# Substitutions in a minibinder directed at a YfiR family protein

Target, a YfiR family protein from *Salinivirga cyanobacteriivorans*: MVVKYFVFFIYFTILPGFTCAQVDEMTMKAIFIERFSRFIEWPADRQGDFFRIQVLGDKKLAQKFRKVYKKLEIKNKTVLIHEHEKVYNTDFRPHVVYITEKELISPLLKATEKKPVLVISEVPGGAREGAMINIYKKESTLKFEINERSMYNSNLYVSYRLKKAAQHIVDPVRKKK

Starting binder, 66 residues: MRRFDDDDFIRDLYFFKLASYLLKLENNGKKLTKEQIKKIYESFMKKYPEYFSPEDFEWLFEILFN

Predicted structure:
């Protein structure tokens, strides 16, 4: 009797059909950054050994990005993640800055003016506030929008195909009030 | 100025579509097994065979679920 229950319990708990995969939103955001980078070229003085991402004020997201980027390079480079509470780090020289708070967008845009830094936000209306790419949730999935003026005014080369990808995948950029 | 191949662009576009579809299913309470995700990938592969391959599934799955 006891042996039969033990075998049944082991068989039931190790059946492959009961293991579910789960798509993680934070992992998806990390993957989106890698895919966005494919449409963007940084100038020659940014072609060092590392691809540098600063995540402003979100330690949990930064830790998740570190985990994902252990298995995923960007631009054939190892990714370094710097987390800082709410201040742009000029010594780190990020390729990408990722913002989760609306109040940080304007100061960051001023601090990165004419620098080859991709500014990505995850806030309502972030593209209208000047973020080059804003990731948002709609219809139970992630979508993204772009600010073409901010990209044009940057010191980055941005493929027009990134604009086309946004037009095919996400809603149009909301009008600025 | 860098030229981007049209096939590379279309592949990245359909990657965003696949990834967004999988996330939508998860967020709507669909708990998918690897086999079910593979069948979804195979349906994209049948529709867009030039941009999805069986070899790419394992790499893509590891990235999406790590």
């Amino acid at each position: 009797m006891v042996v039969k229950y033990f075998v049944f319990f082991i068989y039931f708990t190790i059946l492959p059909g009961f293991t579910c995969a789960q798509v993680d939103e934070m992992t998806m955001k990390a993957i989106f950054i890698e895919r966005f980078s494919r449409f963007i070229e940084w100038p020659a003085d940014r072609q060092g050994d590392f691809f540098r991402i600063q995540v402003l004020g979100d330690k949990k997201l930064a830790q998740k990005f570190r985990k994902v980027y252990k298995k995923l390079e960007i631009k054939n480079k190892t990714v370094l993640i710097h987390e800082h509470e709410k201040v742009y780090n000029t010594d780190f020289r990020p390729h990408v800055v990722y913002i989760t708070e609306k109040e940080l967008i304007s100061p960051l845009l001023k601090a990165t003016e004419k620098k080859p830094v991709l500014v990505i936000s995850e806030v309502p209306g972030g593209a209208r506030e000047g973020a080059m790419i804003n990731i948002y949730k709609k219809e139970s999935t992630l979508k993204f929008e772009i600010n073409e003026r901010s990209m044009y005014n940057s010191n980055l080369y941005v493929s027009y195909r990134l604009k086309k990808a946004a037009q095919h995948i996400v809603d149009p950029v909301r009008k600025k009030k | 100025m860098r030229r981007f191949d049209d096939d590379d662009f279309i592949r990245d576009l359909y990657f965003f579509k696949l990834a967004s579809y999988l996330l939508k299913l998860e967020n709507n309470g669909k708990k998918l097994t690897k086999e079910q995700i593979k069948k979804i990938y195979e349906s994209f592969m049948k529709k867009y065979p030039e941009y999805f391959s069986p070899e790419d599934f394992e790499w893509l799955f590891e990235i999406l679920f790590n």

The site combined hydrophobic target residues (M28, I31, F32, F36, F39 and F144) with basic ones (R35, R38 and R161) and the loops around A21 and S140. Binder helix 1 ran across this surface, while helix 3 and the C-terminus lay near target A21–V23, I31 and L72. All structures were generated by a model, and binding effects were computed from them rather than measured.

## F9→D

F9→D, in binder helix 1, was predicted to boost binding and was adopted as the working design. The phenylalanine had rested against target F39, R161, K164 and A165, whereas the aspartate formed a salt bridge with R161. The pose shifted, binder D6 lost its own bridge to R161, and binder W59 reached target I31 and E34. An acid plausibly suited this basic patch, although the repositioning may also have contributed.

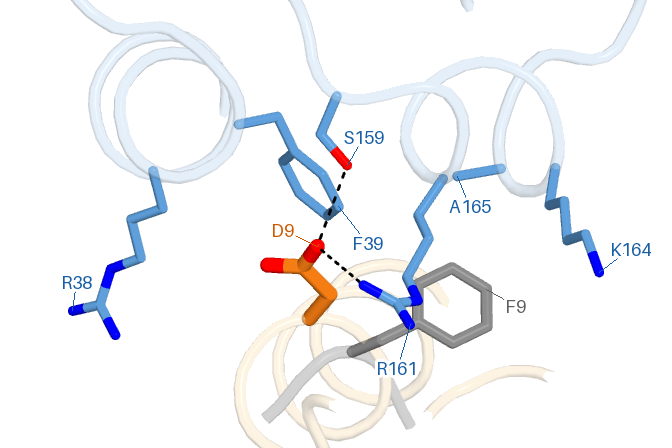
F9→D near target F39, R161, K164 and A165, with the old side chain in gray, the new one in orange and target residues in blue. These views use one predicted model apiece and draw its polar contacts as dashes; the description keeps to bonds found in a majority of the models.

## E62→K

The calculation favored E62→K in helix 3, and it was carried forward. In the shifted pose the glutamate had only grazed target K71, while the lysine donated a hydrogen bond to the K71 backbone. That bond, or the removal of a poorly engaged acid, may have accounted for the gain.

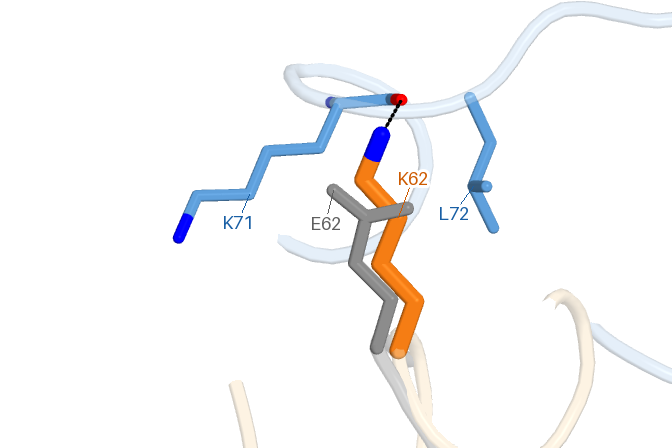
E62→K beside target K71 and L72.

## L23→W

With L23→W in helix 1, predicted binding was much weaker, and leucine was retained. It had nestled among target V23, D24, E25, M28, T141 and L142. Tryptophan kept these neighbors and extended to K137 and S140, but binder S20 lost its backbone hydrogen bond to target T141, and binder F16 lost target F39 and A165. The large ring probably disturbed the seating of the helix.

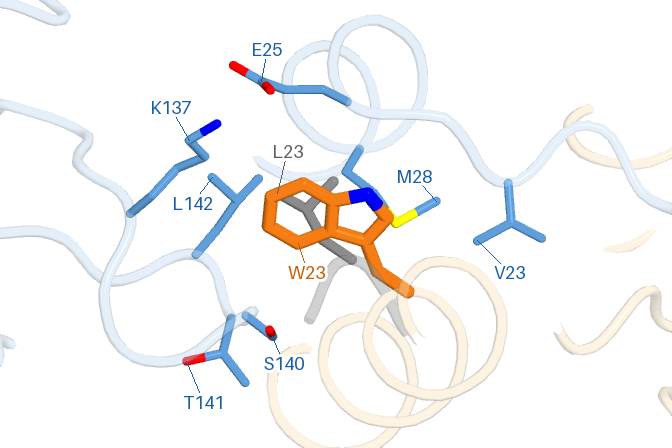
L23→W among target V23, E25, M28, K137 and S140–L142.

## D56→W

D56→W in helix 3 was strongly disfavored by the calculation and was dropped. The aspartate had formed salt bridges with target R35 and R38, whereas tryptophan merely lay against R35. The backbone hydrogen bond between binder L64 and target Q22 also disappeared. Aromatic contact appeared to be a poor replacement for charge pairing with these arginines.

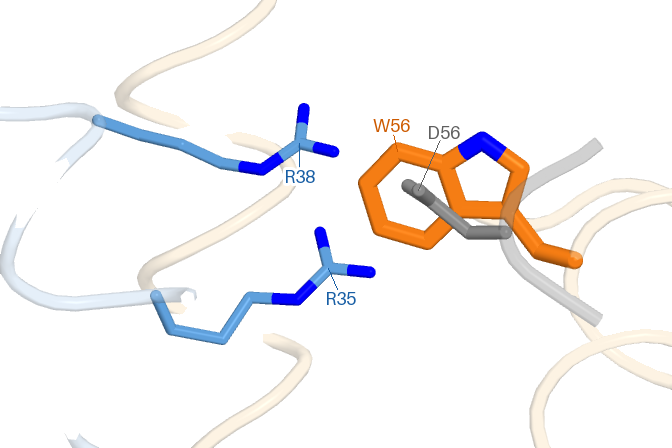
D56→W with target R35 and R38.

## F4→M and F16→W

The variant combining F4→M and F16→W was less likely to bind, by the model, and was set aside. In the N-terminal loop, F4 had touched target S159, while methionine found no consistent partner. In helix 1, tryptophan met the same target residues as F16: F32, R35, F36, F39, F144 and A165. Either the lost loop contact or crowding in this largely aromatic pocket could have been responsible.

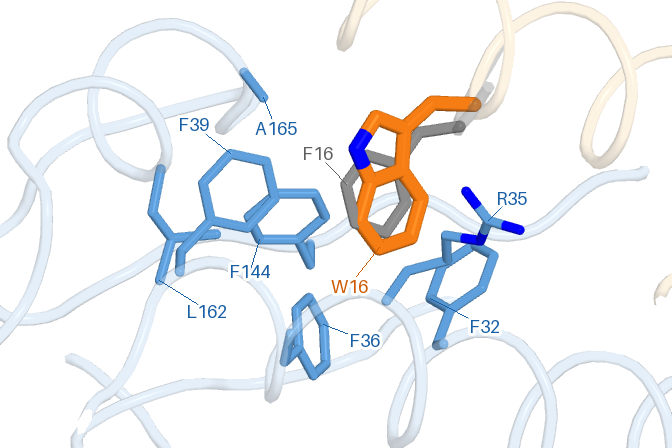
F16→W among target F32, R35, F36, F39, F144 and A165.

## L64→M

L64→M, at the end of helix 3, was expected to reduce affinity and was not kept. Both side chains contacted target V23, but the backbone hydrogen bond to target Q22 was lost with methionine, as was the contact between binder W59 and target R35. The branched leucine may have held this end of the binder in better register.

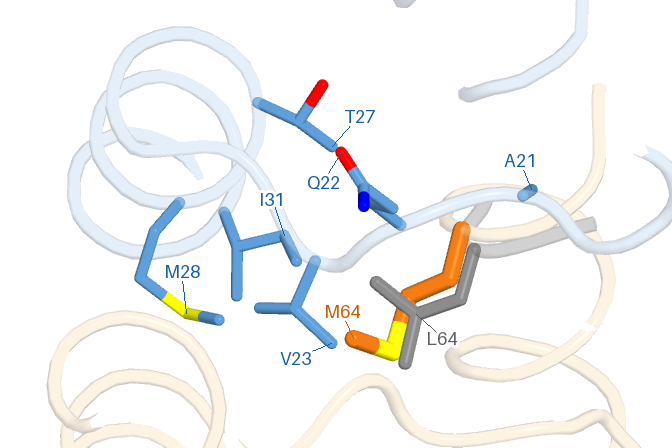
L64→M near target A21, Q22, V23 and I31.

## L22→R and I37→L

Together, L22→R in helix 1 and I37→L in helix 2 were predicted to diminish binding sharply, and both were discarded. L22 had been at the margin of target V23 and M28, and I37 at that of A21. The variant could not be placed reliably on the target, so its contacts were unknown. A charge in nonpolar surroundings was one possible cause, but the substitutions were not separated.

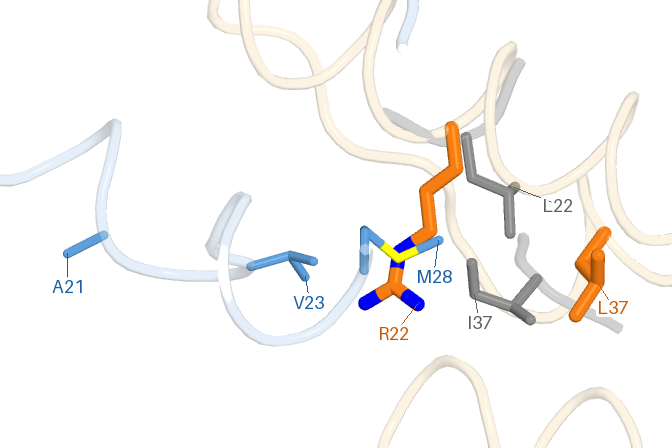
L22→R and I37→L with target A21, V23 and M28.

## F15→W and E26→K

Predicted binding was weaker with F15→W and E26→K, both in helix 1, and the working design stood. Tryptophan lay against target R35 as phenylalanine had, and lysine kept the contact with target V23 while adding a hydrogen bond to its backbone. However, binder D56 lost its salt bridge to target R35, and binder W59 left target I31 and E34. These losses in helix 3 may have outweighed the new bond, though neither substitution could be singled out.

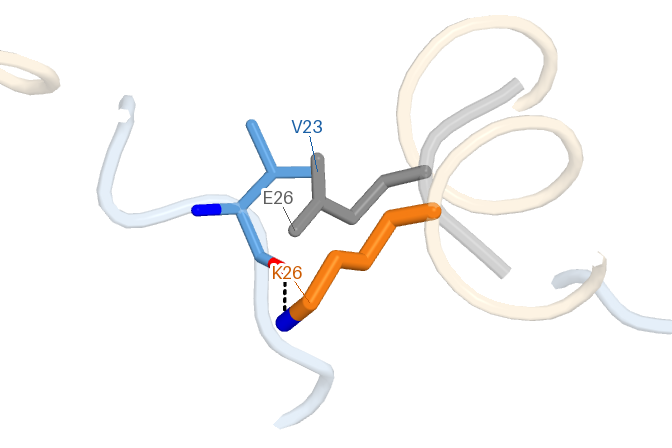
E26→K beside target V23.

## D8→M

D8→M in helix 1 left predicted binding essentially unchanged and was not adopted. The aspartate had no persistent partner, whereas methionine contacted target R38 and F39 and made a backbone hydrogen bond to R161. The structures did not explain why these additions brought no advantage.

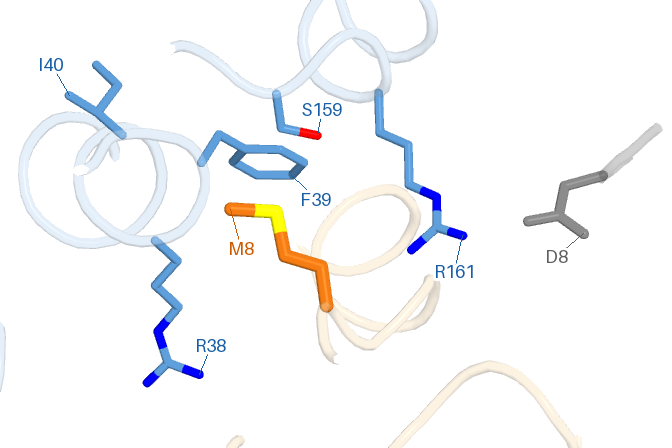
D8→M near target R38, F39 and R161, with the old binder superimposed on the new pose.

## F16→M and I63→V

The pairing of F16→M and I63→V was expected to enhance affinity greatly, and this variant became the working design. Methionine kept target F32, R35, F36 and F144 but gave up F39 and A165. In helix 3, valine retained target I31 and L72 and added V68. Elsewhere, binder F4 gained target V158 and binder I10 gained target R161.

Smaller hydrophobic side chains may have let both helices settle more comfortably, which would also fit the poorer result of the variant containing F16→W. Neither position was varied alone, so the gain belonged to the pair.

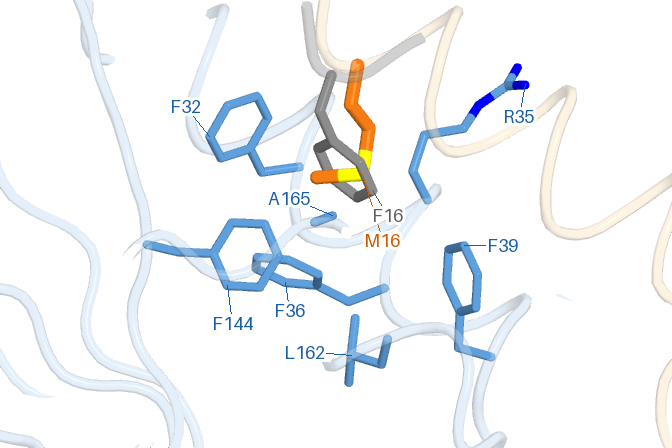
F16→M among target F32, R35, F36, F39 and F144.

## R3→L

The calculation was indifferent to R3→L in the N-terminal loop, so arginine stayed. Its contact with target Y157 was lost, while binder F4 picked up target E41. The Y157 contact appeared to be dispensable.

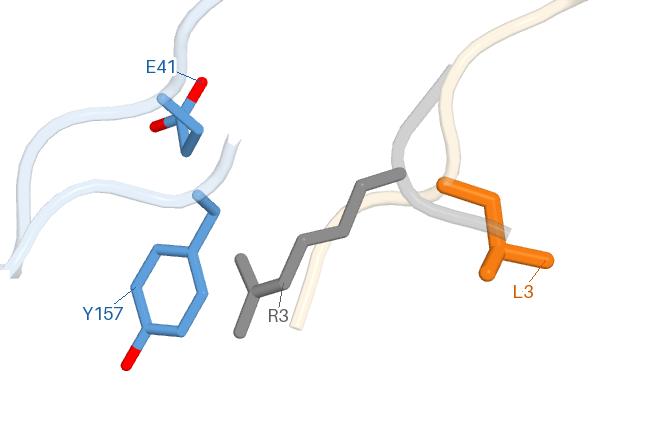
R3→L near target E41 and Y157.

## K31→F

K31→F, in the loop after helix 1, had little effect on predicted binding and was not retained. Neither side chain engaged the target consistently, so the added hydrophobic surface apparently went unused. Binder L32 lost its backbone hydrogen bond to target A21 without an evident penalty.

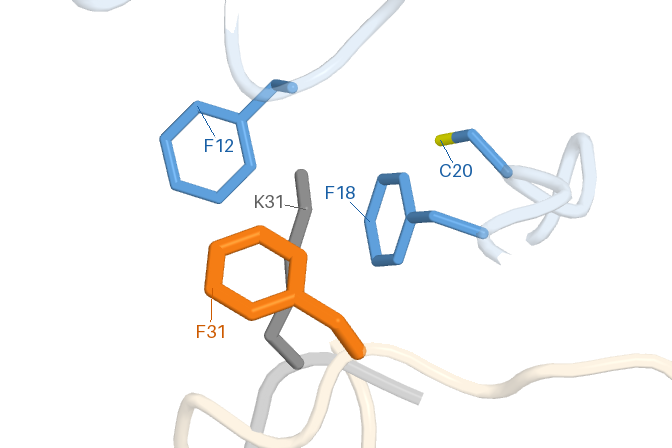
K31→F with target F12, F18 and C20.

## L60→F

By the model, the L60→F variant was about as likely to bind as the working design, which was kept. In helix 3, phenylalanine made firmer contact with target I31 than leucine had, and binder E26 gained a hydrogen bond to the target V23 backbone. Binder L32 and L64 lost their backbone bonds to target A21 and Q22, respectively, so gains and losses may have canceled.

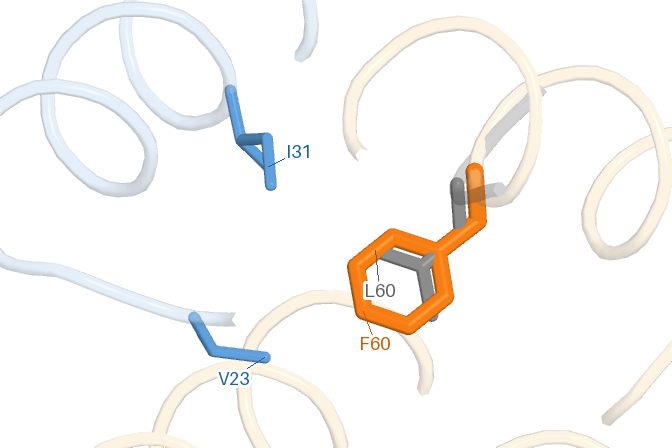
L60→F beside target V23 and I31.

## K62→N

Expected affinity held level with K62→N, and lysine remained. By this stage K62 lay against target L72 and no longer bonded to K71, and asparagine did likewise. A positive charge therefore seemed unnecessary, and the earlier gain may have owed more to removing the glutamate.

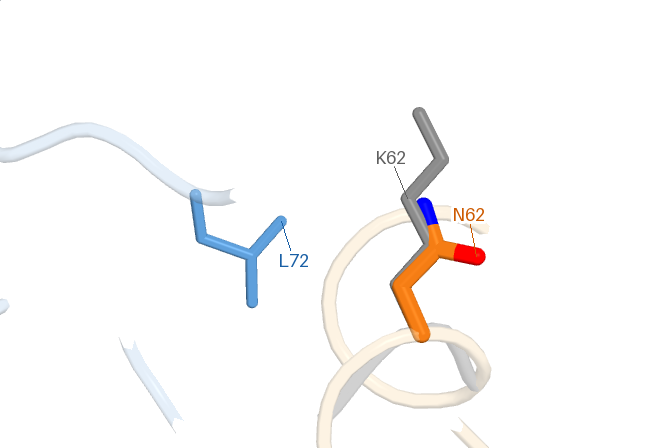
K62→N next to target L72.

## D9→E

D9→E was neither favored nor disfavored by the calculation, and aspartate was kept. Both acids contacted target F39 and R161 and hydrogen-bonded to S159. Glutamate also formed a salt bridge with R161, which D9 now lacked, while binder F4 lost target V158. Either acid seemed to suit this position.

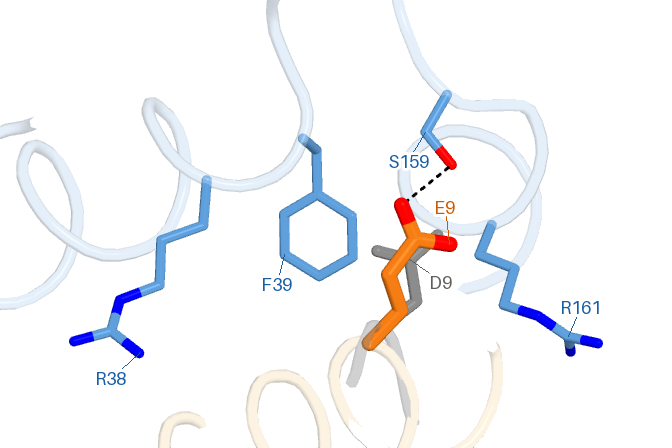
D9→E with target F39, S159 and R161.

## R3→E

Predicted binding scarcely moved with R3→E, which was not adopted. Like leucine, glutamate lost the contact with target Y157. Basic, nonpolar and acidic residues had thus fared alike, suggesting that this position contributed little.

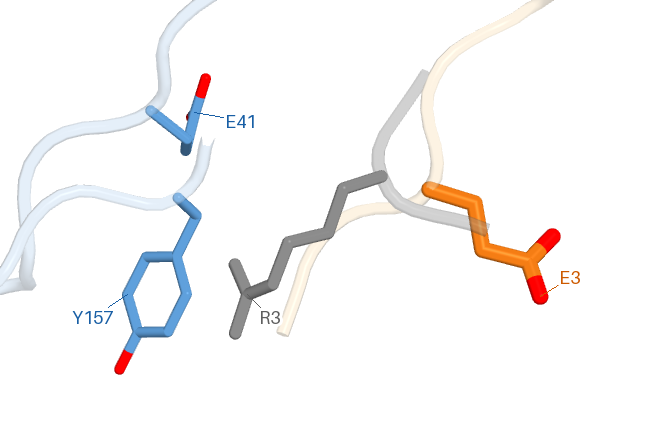
R3→E near target E41 and Y157.

## The final design

The best design carried F9→D, E62→K, F16→M and I63→V. Its interface was modeled with confidence, and its predicted binding was much stronger than that of the starting binder.

Final sequence: MRRFDDDDDIRDLYFMKLASYLLKLENNGKKLTKEQIKKIYESFMKKYPEYFSPEDFEWLFKVLFN

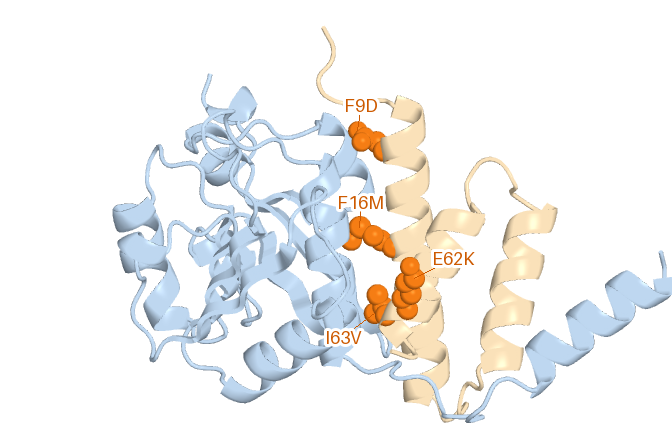
The final complex, with the target in pale blue, the binder in pale orange and side chains that differ from the start as orange spheres.

## What the predictions favored at this site

The predictions favored moderately sized hydrophobic residues at the center of the interface. Binder M16 sat among target F32, F36 and F144, and V63 against I31, V68 and L72, these having been favored as a pair. Leucine was preferred at binder position 23, between target M28 and L142, and at position 64, beside target V23.

Acids were favored opposite the target's arginines: aspartate or glutamate at binder position 9 near R161, and aspartate at 56 near R35. Binder D6 and D12 added salt bridges, and S20, N27 and N28 hydrogen-bonded to target S140–L142, although none of these was varied. Binder position 62 did better with lysine than glutamate and accepted asparagine, while positions 3, 8, 31 and 60 tolerated the changes tried.

The calculations argued against tryptophan at binder position 23 or 56, methionine at 64, and the pairs F4→M with F16→W, L22→R with I37→L, and F15→W with E26→K. Additional contacts alone did not ensure stronger predicted binding, particularly when existing salt bridges or backbone hydrogen bonds were lost.